# Nanobody design against thioredoxin domain-containing protein 17 from Phthiraptera

Target sequence: MVTEVHVDGYDALNELLHSLNPETKLVLYFAGQVNDKGENWCPDCQAAEPIVKEVLEECSKKNFTFIHVSVGSREEWKDPNCKFRTDERFKLTSVPTLIKFHSVERLNDIECQDKENIRMLFEDL

Starting nanobody, numbered sequentially rather than by an antibody scheme: QVQLVESGGGLVQAGGSLRLSCAASGFTVSERTMAWYRQAPGKEREWVAAILRGVDETKYADSVKGRFTISRDNAKNTVYLQMNSLKPEDTAVYYCYVYKGKEYWGQGTQVTVSA

Backbone model:
């Protein structure tokens, strides 16, 4: 069973990562903030979201934690001091980004829009 | 000021039960992910269980799954660890934990399970 968690912002993610079992299999999905209409300011995030959701639904027999991380508003994301860009664990350059945590495996914004890339990322979880 | 105070530890025979409490102040327990750790003599501190912020989603170490239950009472600002079917290997000091800008630990409560 996949556990899905949503966190808003860097501090919430950092708190969660410090409180989870360090041996937990984690996938981090970084995306822009959604507005009250459910629209993401990031077009690549809008394109990737249904694809990521579909692959997650295929994973009912897997046992990992999937954390949906809102990086905040477009303005917050574009700030060069954005902690998601500067933190050595993440070093984000684009959204969406998928990271298999404790691994070098990650998918950039374009790669997150290909269902097979996501399936391969999740294969050994 | 964040403070965590554990209680409820003690001596119990194998197969017995204990309920640990962690009274929190300086923050609201429902707004943070809360965890329990334990440390046996001569061993590294190990993660036991967590209850996730905002929802009642819980996670457990494999060694305690099905025996331990983490919960919280928002009215009392308290987190619990119900420990059933206790084994001698559960003997440890149990610590309540929260990360809020930095790590906060309680003083610990001793649990001793005799054969």
């Amino acid at each position: 069973m996949v556990t899905e968690v949503h966190v808003d912002g860097y501090d919430a993610l950092n708190e969660l990562l410090h409180s989870l079992n360090p041996e937990t299999k984690l996938v981090l999905y970084f995306a822009g903030q959604v507005n009250d209409k459910g629209e993401n300011w990031c077009p690549d995030c809008q394109a990737a979201e249904p694809i990521v959701k579909e692959v997650l639904e295929e994973c009912s027999k897997k046992n990992f934690t999937f954390i949906h991380v809102s990086v905040g508003s477009r303005e917050e994301w574009k700030d060069p001091n954005c902690k998601f860009r500067t933190d050595e664990r993440f070093k984000l350059t684009s959204v969406p980004t998928l990271i298999k945590f404790h691994s070098v495996e990650r998918l950039n914004d374009i790669e997150c829009q290909d269902k097979e890339n996501i399936r391969m990322l999740f294969e050994d979880l | 000021q964040v403070q965590l105070v554990e209680s409820g530890g003690g001596l119990v025979q194998a197969g017995g039960s204990l309920r640990l409490s962690c009274a929190a102040s300086g923050f609201t327990v429902s707004e943070r992910t809360m965890a329990w750790y334990r440390q046996a003599p001569g061993k590294e501190r190990e993660w036991v269980a967590a209850i996730l912020r905002g929802v009642d989603e819980t996670k457990y170490a494999d060694s305690v799954k099905g025996r331990f239950t983490i919960s919280r009472d928002n009215a009392k600002n308290t987190v619990y660890l119900q420990m059933n079917s206790l084994k001698p290997e559960d003997t440890a000091v149990y610590y309540c934990y929260v990360y809020k800008g930095k790590e906060y630990w309680g003083q610990g409560t001793q649990v001793t399970v005799s054969a």

All structures here are computed, and each effect on binding is a judgment drawn from a model of the interface, not a measurement.

## R32M, Y99R and E103N

This variant is predicted to impair binding severely. In the starting nanobody, CDR1 residue R32 forms a salt bridge with target E15. In CDR3, Y99 lies against target N14, E15 and H18 and hydrogen-bonds to N14, while E103 grazes H18.

After the replacements, the binder cannot be placed reliably. Removing an aromatic ring from the face of the target helix is a plausible cause, although the three effects cannot be separated.

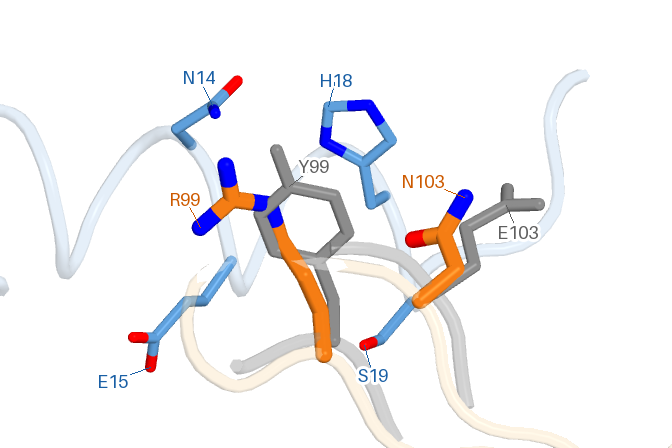
Y99R and E103N overlaid on the earlier complex near target N14, E15, H18 and S19, with old side chains gray, new ones orange and target residues blue. In every panel, a dashed line is a polar contact in that particular model; the text counts only contacts that most of the models share.

## E57H and K100H

A large loss of binding is predicted for the two histidines, and no dependable complex emerges. The earlier contacts do not explain this: binder E57 in CDR2 only brushes target T3, and K100 in CDR3 has no consistent partner.

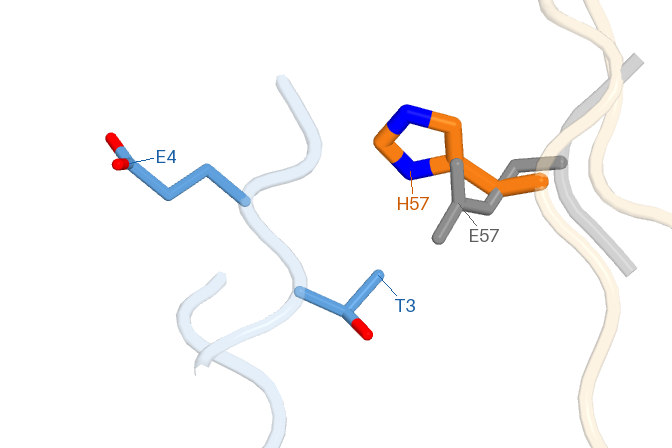
E57H beside target T3 and E4.

## R53E and E57D

These CDR2 replacements are predicted to be very harmful. Binder R53 starts in a salt bridge with target E15, and the variant has no well-defined binding mode. Reversing that charge probably brings repulsion from an acidic part of the target. Shortening E57, at the edge of target T3, may also contribute.

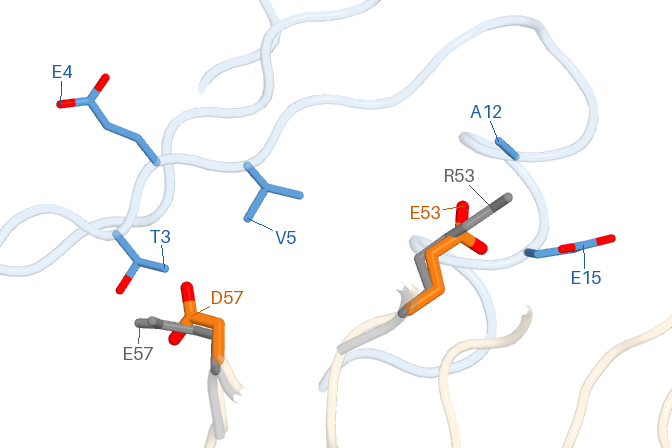
R53E and E57D with target T3, E4, V5, A12 and E15.

## T33A and Y99D

The pair is predicted to impair binding greatly. Binder T33 in CDR1 rests on target L16 and S19, on the same helix that Y99 covers. Alanine offers less surface, and aspartate swaps a broad ring for a negative charge near target E15. Either could explain why the variant finds no reliable placement.

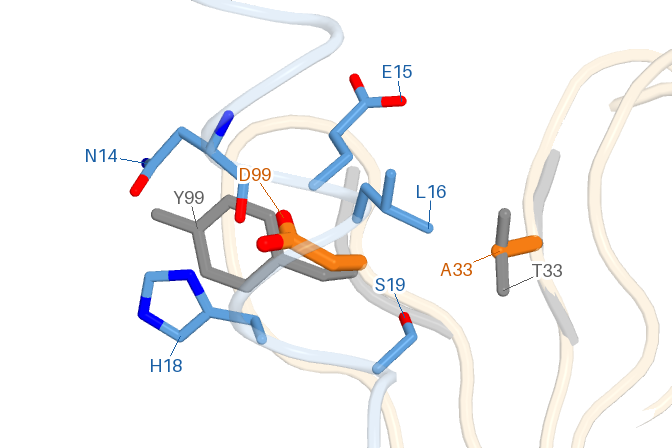
T33A and Y99D superimposed on the earlier complex, with target N14, E15, L16, H18 and S19.

## L52I and K100I

Together, the isoleucines are predicted to improve binding. In CDR2, L52 only skims the hydrophobic patch of target V5, L16 and L20, whereas I52 settles against L16. Branching closer to the backbone may suit that patch better. Binder position 100 makes no lasting contact before or after, though an indirect effect is possible. Both replacements carry forward into the parent sequence, the best design so far and the basis for comparison.

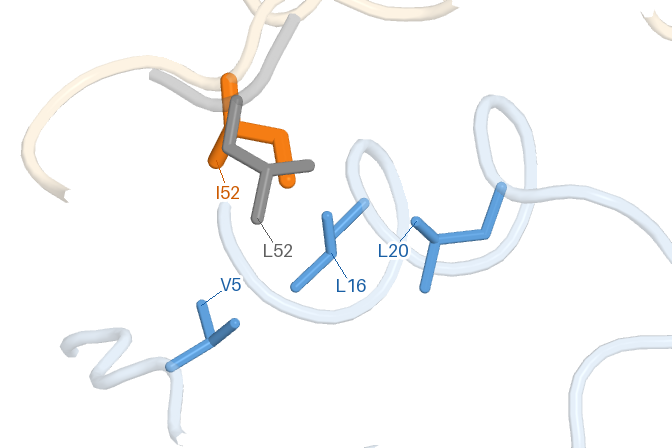
L52I among target V5, L16 and L20.

## A50T and I52V

This CDR2 variant is predicted to be harmful. Binder T50 hydrogen-bonds to the backbone of target S19, which alanine hardly reaches, and V52 meets target V5 instead of L16.

Binder T33 gains contact and a backbone hydrogen bond with target E15, and binder Y37 bonds to the backbone of target H18. However, binder R32 and Y99 lose their packing against E15, as does T33 against S19. The added hydrogen bonds apparently do not make up for the altered fit, and the parent sequence stays.

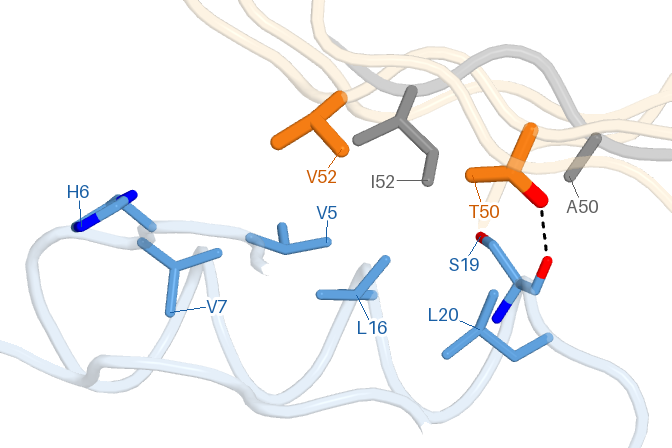
A50T and I52V with target V5, H6, V7, L16, S19 and L20.

## V55S and E57Q

Binding is predicted to improve with these CDR2 replacements. Binder E57 has no stable partner in the parent sequence, but Q57 hydrogen-bonds to the backbone of target E4, on a strand. An amide can donate a hydrogen bond and carries no charge, which may suit this acidic neighborhood.

Binder position 55 has no regular contact in either form. Meanwhile, I52 shifts from target L16 to V5, and R32 keeps its salt bridge to target E15 but loses close packing there. Both replacements join the parent sequence.

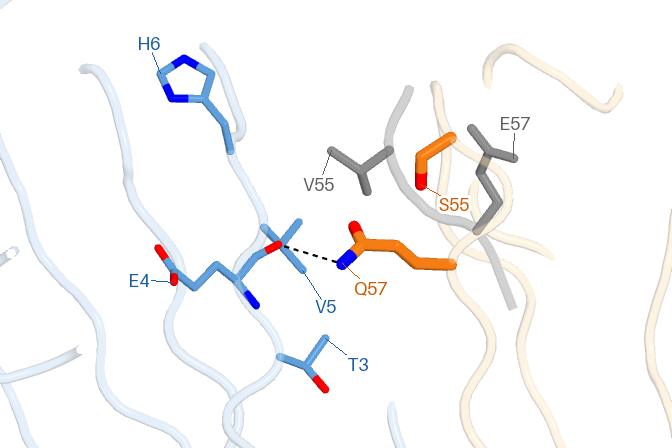
V55S and E57Q alongside target T3, E4, V5 and H6.

## T33S and Y99N

The prediction is a severe impairment of binding, with no trustworthy arrangement of the two proteins. In the parent sequence, T33 contacts target L16 and S19, and Y99 contacts target E15 and H18. Both new side chains are smaller but still polar, suggesting that hydrogen-bonding ability cannot stand in for the lost surface.

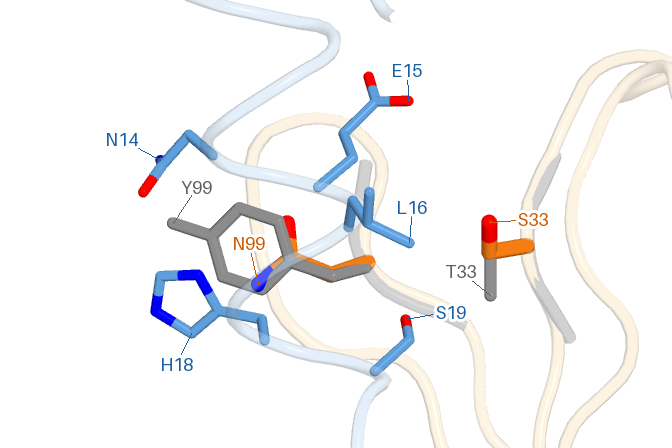
T33S and Y99N laid over the earlier complex, near target N14, E15, L16, H18 and S19.

## A35S and Y99T

This combination is predicted to be strongly harmful and leaves the binder's position uncertain. Binder A35, at the end of CDR1, has only marginal contact with target S19. Threonine is probably too short to cover target E15 and H18 as Y99 does, although a cost from the serine cannot be excluded.

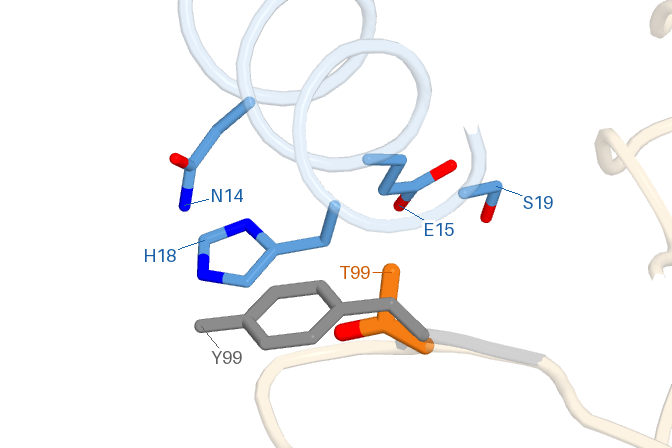
Y99T overlaid on the earlier complex, with target N14, E15, H18 and S19.

## T33S, A35P and I100K

The three replacements are predicted to impair binding sharply. Binder S33 trades threonine's packing on target L16 and S19 for backbone hydrogen bonds with E15 and S19. P35 presses against target S19, and K100 loses isoleucine's faint contact with target E15.

Binder R32 and I52 regain packing on target E15 and L16, respectively, while Y97 in CDR3 loses its contact with S19 and its bond to the H18 backbone. Poorer packing at position 33 or backbone strain from P35 could be responsible.

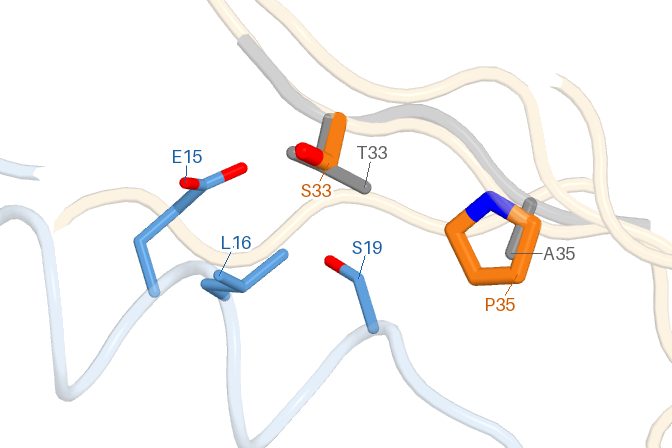
T33S and A35P facing target E15, L16 and S19.

## R32K and Q57E

Both changes are chemically modest, yet the pair is predicted to be harmful. Binder K32 touches target E15 without arginine's salt bridge. E57 rests against target T3 and lacks glutamine's bond to the E4 backbone, as expected of a carboxylate with no hydrogen to donate. A new backbone hydrogen bond between binder T33 and target S19 does not appear to compensate.

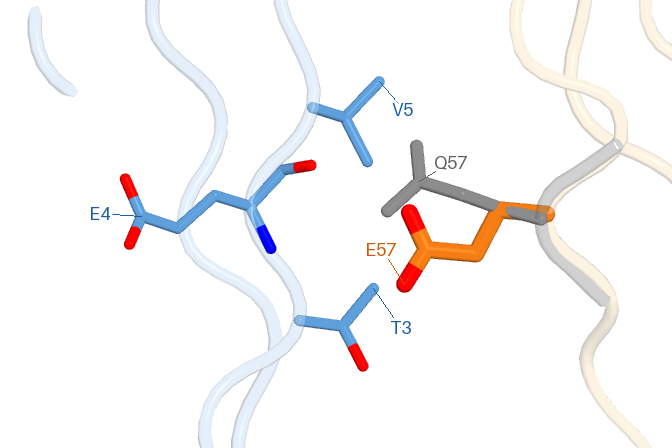
Q57E next to target T3, E4 and V5.

## R32Y and Y99I

This variant is predicted to be highly harmful. It alters both the salt bridge to target E15 and the ring covering E15 and H18, and no credible complex results. Isoleucine is hydrophobic but not flat, so binder position 99 may need aromatic shape in particular. The bulky tyrosine at binder position 32 could also interfere.

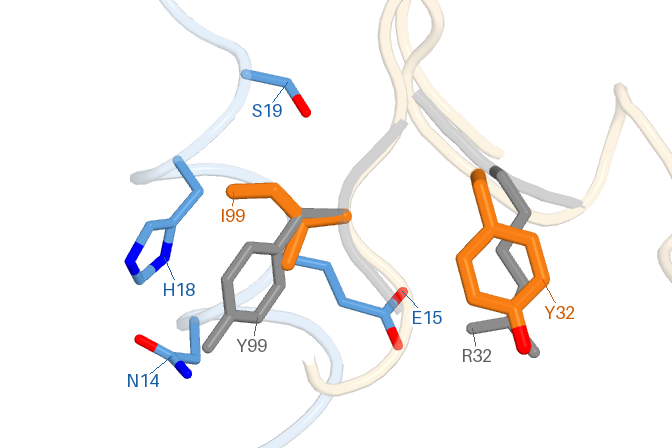
R32Y and Y99I superimposed on the earlier complex, beside target N14, E15, H18 and S19.

## E31K, R32V and T33P

These adjacent CDR1 replacements are predicted to be helpful. Binder P33 sits against target E15 and L16 and makes a backbone hydrogen bond with S19. V32 only grazes target E15, and position 31 has no steady partner before or after. Binder I52 adds contact with target L16, and Y99 with target N14.

The gain comes despite the loss of both salt bridges to target E15, from binder R32 and R53. Binder Y97 also loses its bond to the H18 backbone and its contact with S19. Proline may stiffen the loop in a shape that fits the helix, but its share is not isolated. All three enter the parent sequence.

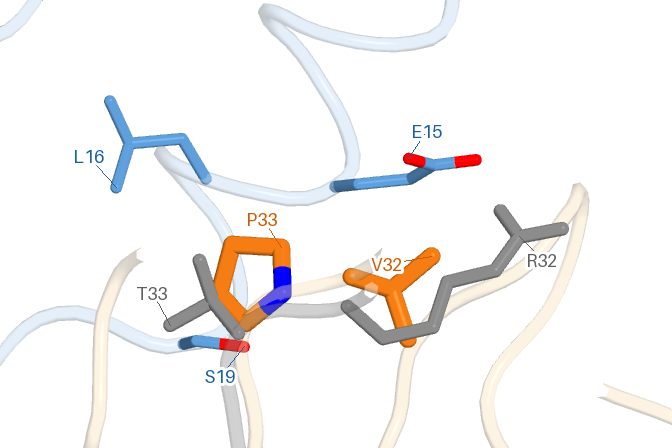
R32V and T33P with target E15, L16 and S19.

## P33S and I52L

Binding is predicted to suffer badly. Binder S33 still touches target L16 and forms backbone hydrogen bonds with E15 and S19, but lacks proline's packing on E15. L52 reaches only target L16, where isoleucine spans V5, L16 and L20. Binder R53 picks up target A12, while Y99 loses N14. Reduced hydrophobic coverage and a looser CDR1 are both reasonable explanations.

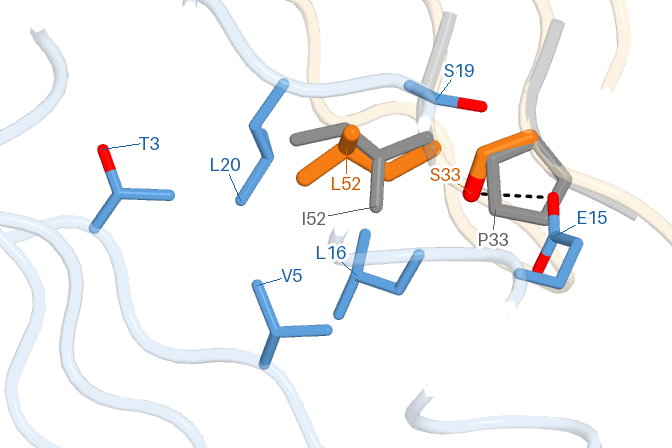
P33S and I52L amid target T3, V5, E15, L16, S19 and L20.

## R53F and Y99F

The two phenylalanines are predicted to be harmless, with no clear gain. Binder R53, which in the parent sequence bonds to the backbone of target H6, gives way to a ring lying on target V5 and V7. F99 retains target N14 and H18 but loses E15. Unless the two effects offset each other, this suggests that the ring at position 99 matters more than its hydroxyl. Neither replacement is carried forward.

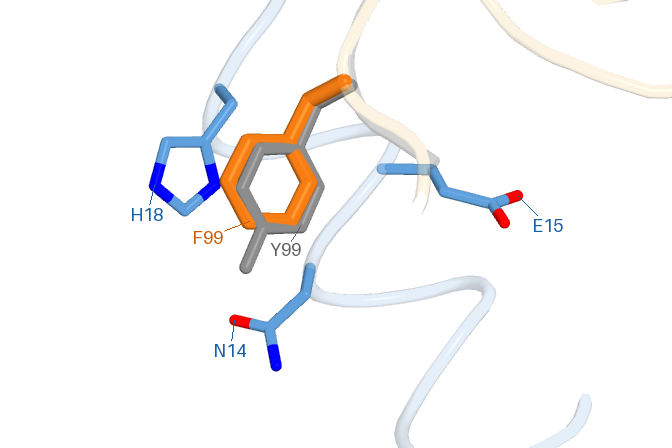
Y99F against target N14, E15 and H18.

## Y97L and Y99R

Replacing these CDR3 tyrosines is predicted to impair binding drastically. Both rings contact target H18 in the parent sequence, and Y99 also covers N14 and E15. Without them, the binder has no reliable placement. Leucine and arginine probably cannot reproduce the aromatic surface around the histidine.

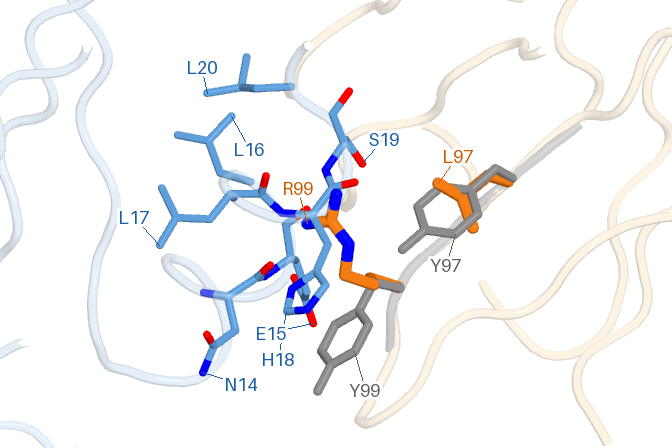
Y97L and Y99R laid over the earlier complex, with target residues N14 through L20.

## A50V and Q57H

This CDR2 pair is predicted to leave binding about unchanged. Binder V50 makes fuller contact with target S19 than alanine does, and Y97 recovers its S19 contact and its bond to the H18 backbone. H57, however, only brushes target E4 and V5, losing glutamine's hydrogen bond. The gains and loss may cancel, and the parent sequence is retained.

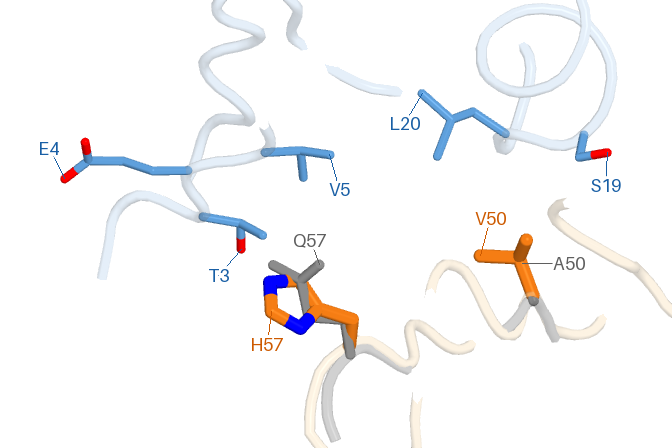
A50V and Q57H with target T3, E4, V5, S19 and L20.

## The best design and what the predictions favor

Best sequence overall: QVQLVESGGGLVQAGGSLRLSCAASGFTVSKVPMAWYRQAPGKEREWVAAIIRGSDQTKYADSVKGRFTISRDNAKNTVYLQMNSLKPEDTAVYYCYVYIGKEYWGQGTQVTVSA

This design carries E31K, R32V, T33P, L52I, V55S, E57Q and K100I. It is predicted to bind far better than the starting nanobody, with moderate confidence in the modelled interface.

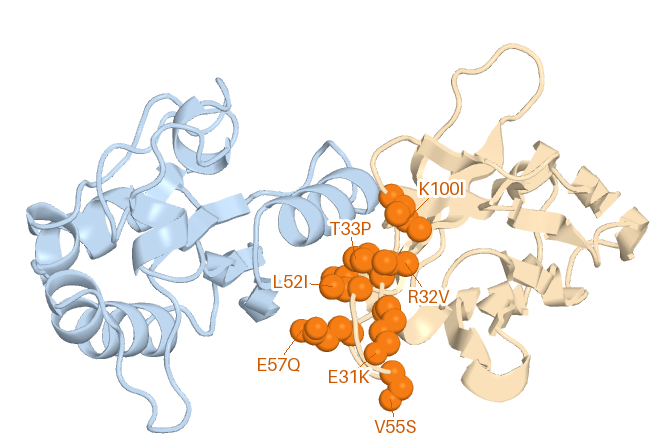
The final complex, with the target pale blue, the binder pale orange and side chains that differ from the start as orange spheres.

Along the target helix, the predictions favor close packing by rings. Binder Y97 and Y99 meet target H18, and P33 fits against E15 and L16. Framework W47, which no variant tests, bonds to the backbone of target S19 and covers L20, N21 and P22.

In CDR2, the favored designs have isoleucine at position 52, spanning target V5, L16 and L20. Hydrogen-bond donors line the target strand: binder R53 and Q57 reach the backbones of H6 and E4, and K59 bonds to T3. Phenylalanine appears tolerable at binder positions 53 and 99, and salt bridges to target E15 appear dispensable.

The predictions argue against nonaromatic residues at binder position 99, serine or alanine at 33, leucine or valine at 52, and acidic side chains at 53 or 57. Each of these preferences is inferred from replacements made in combination.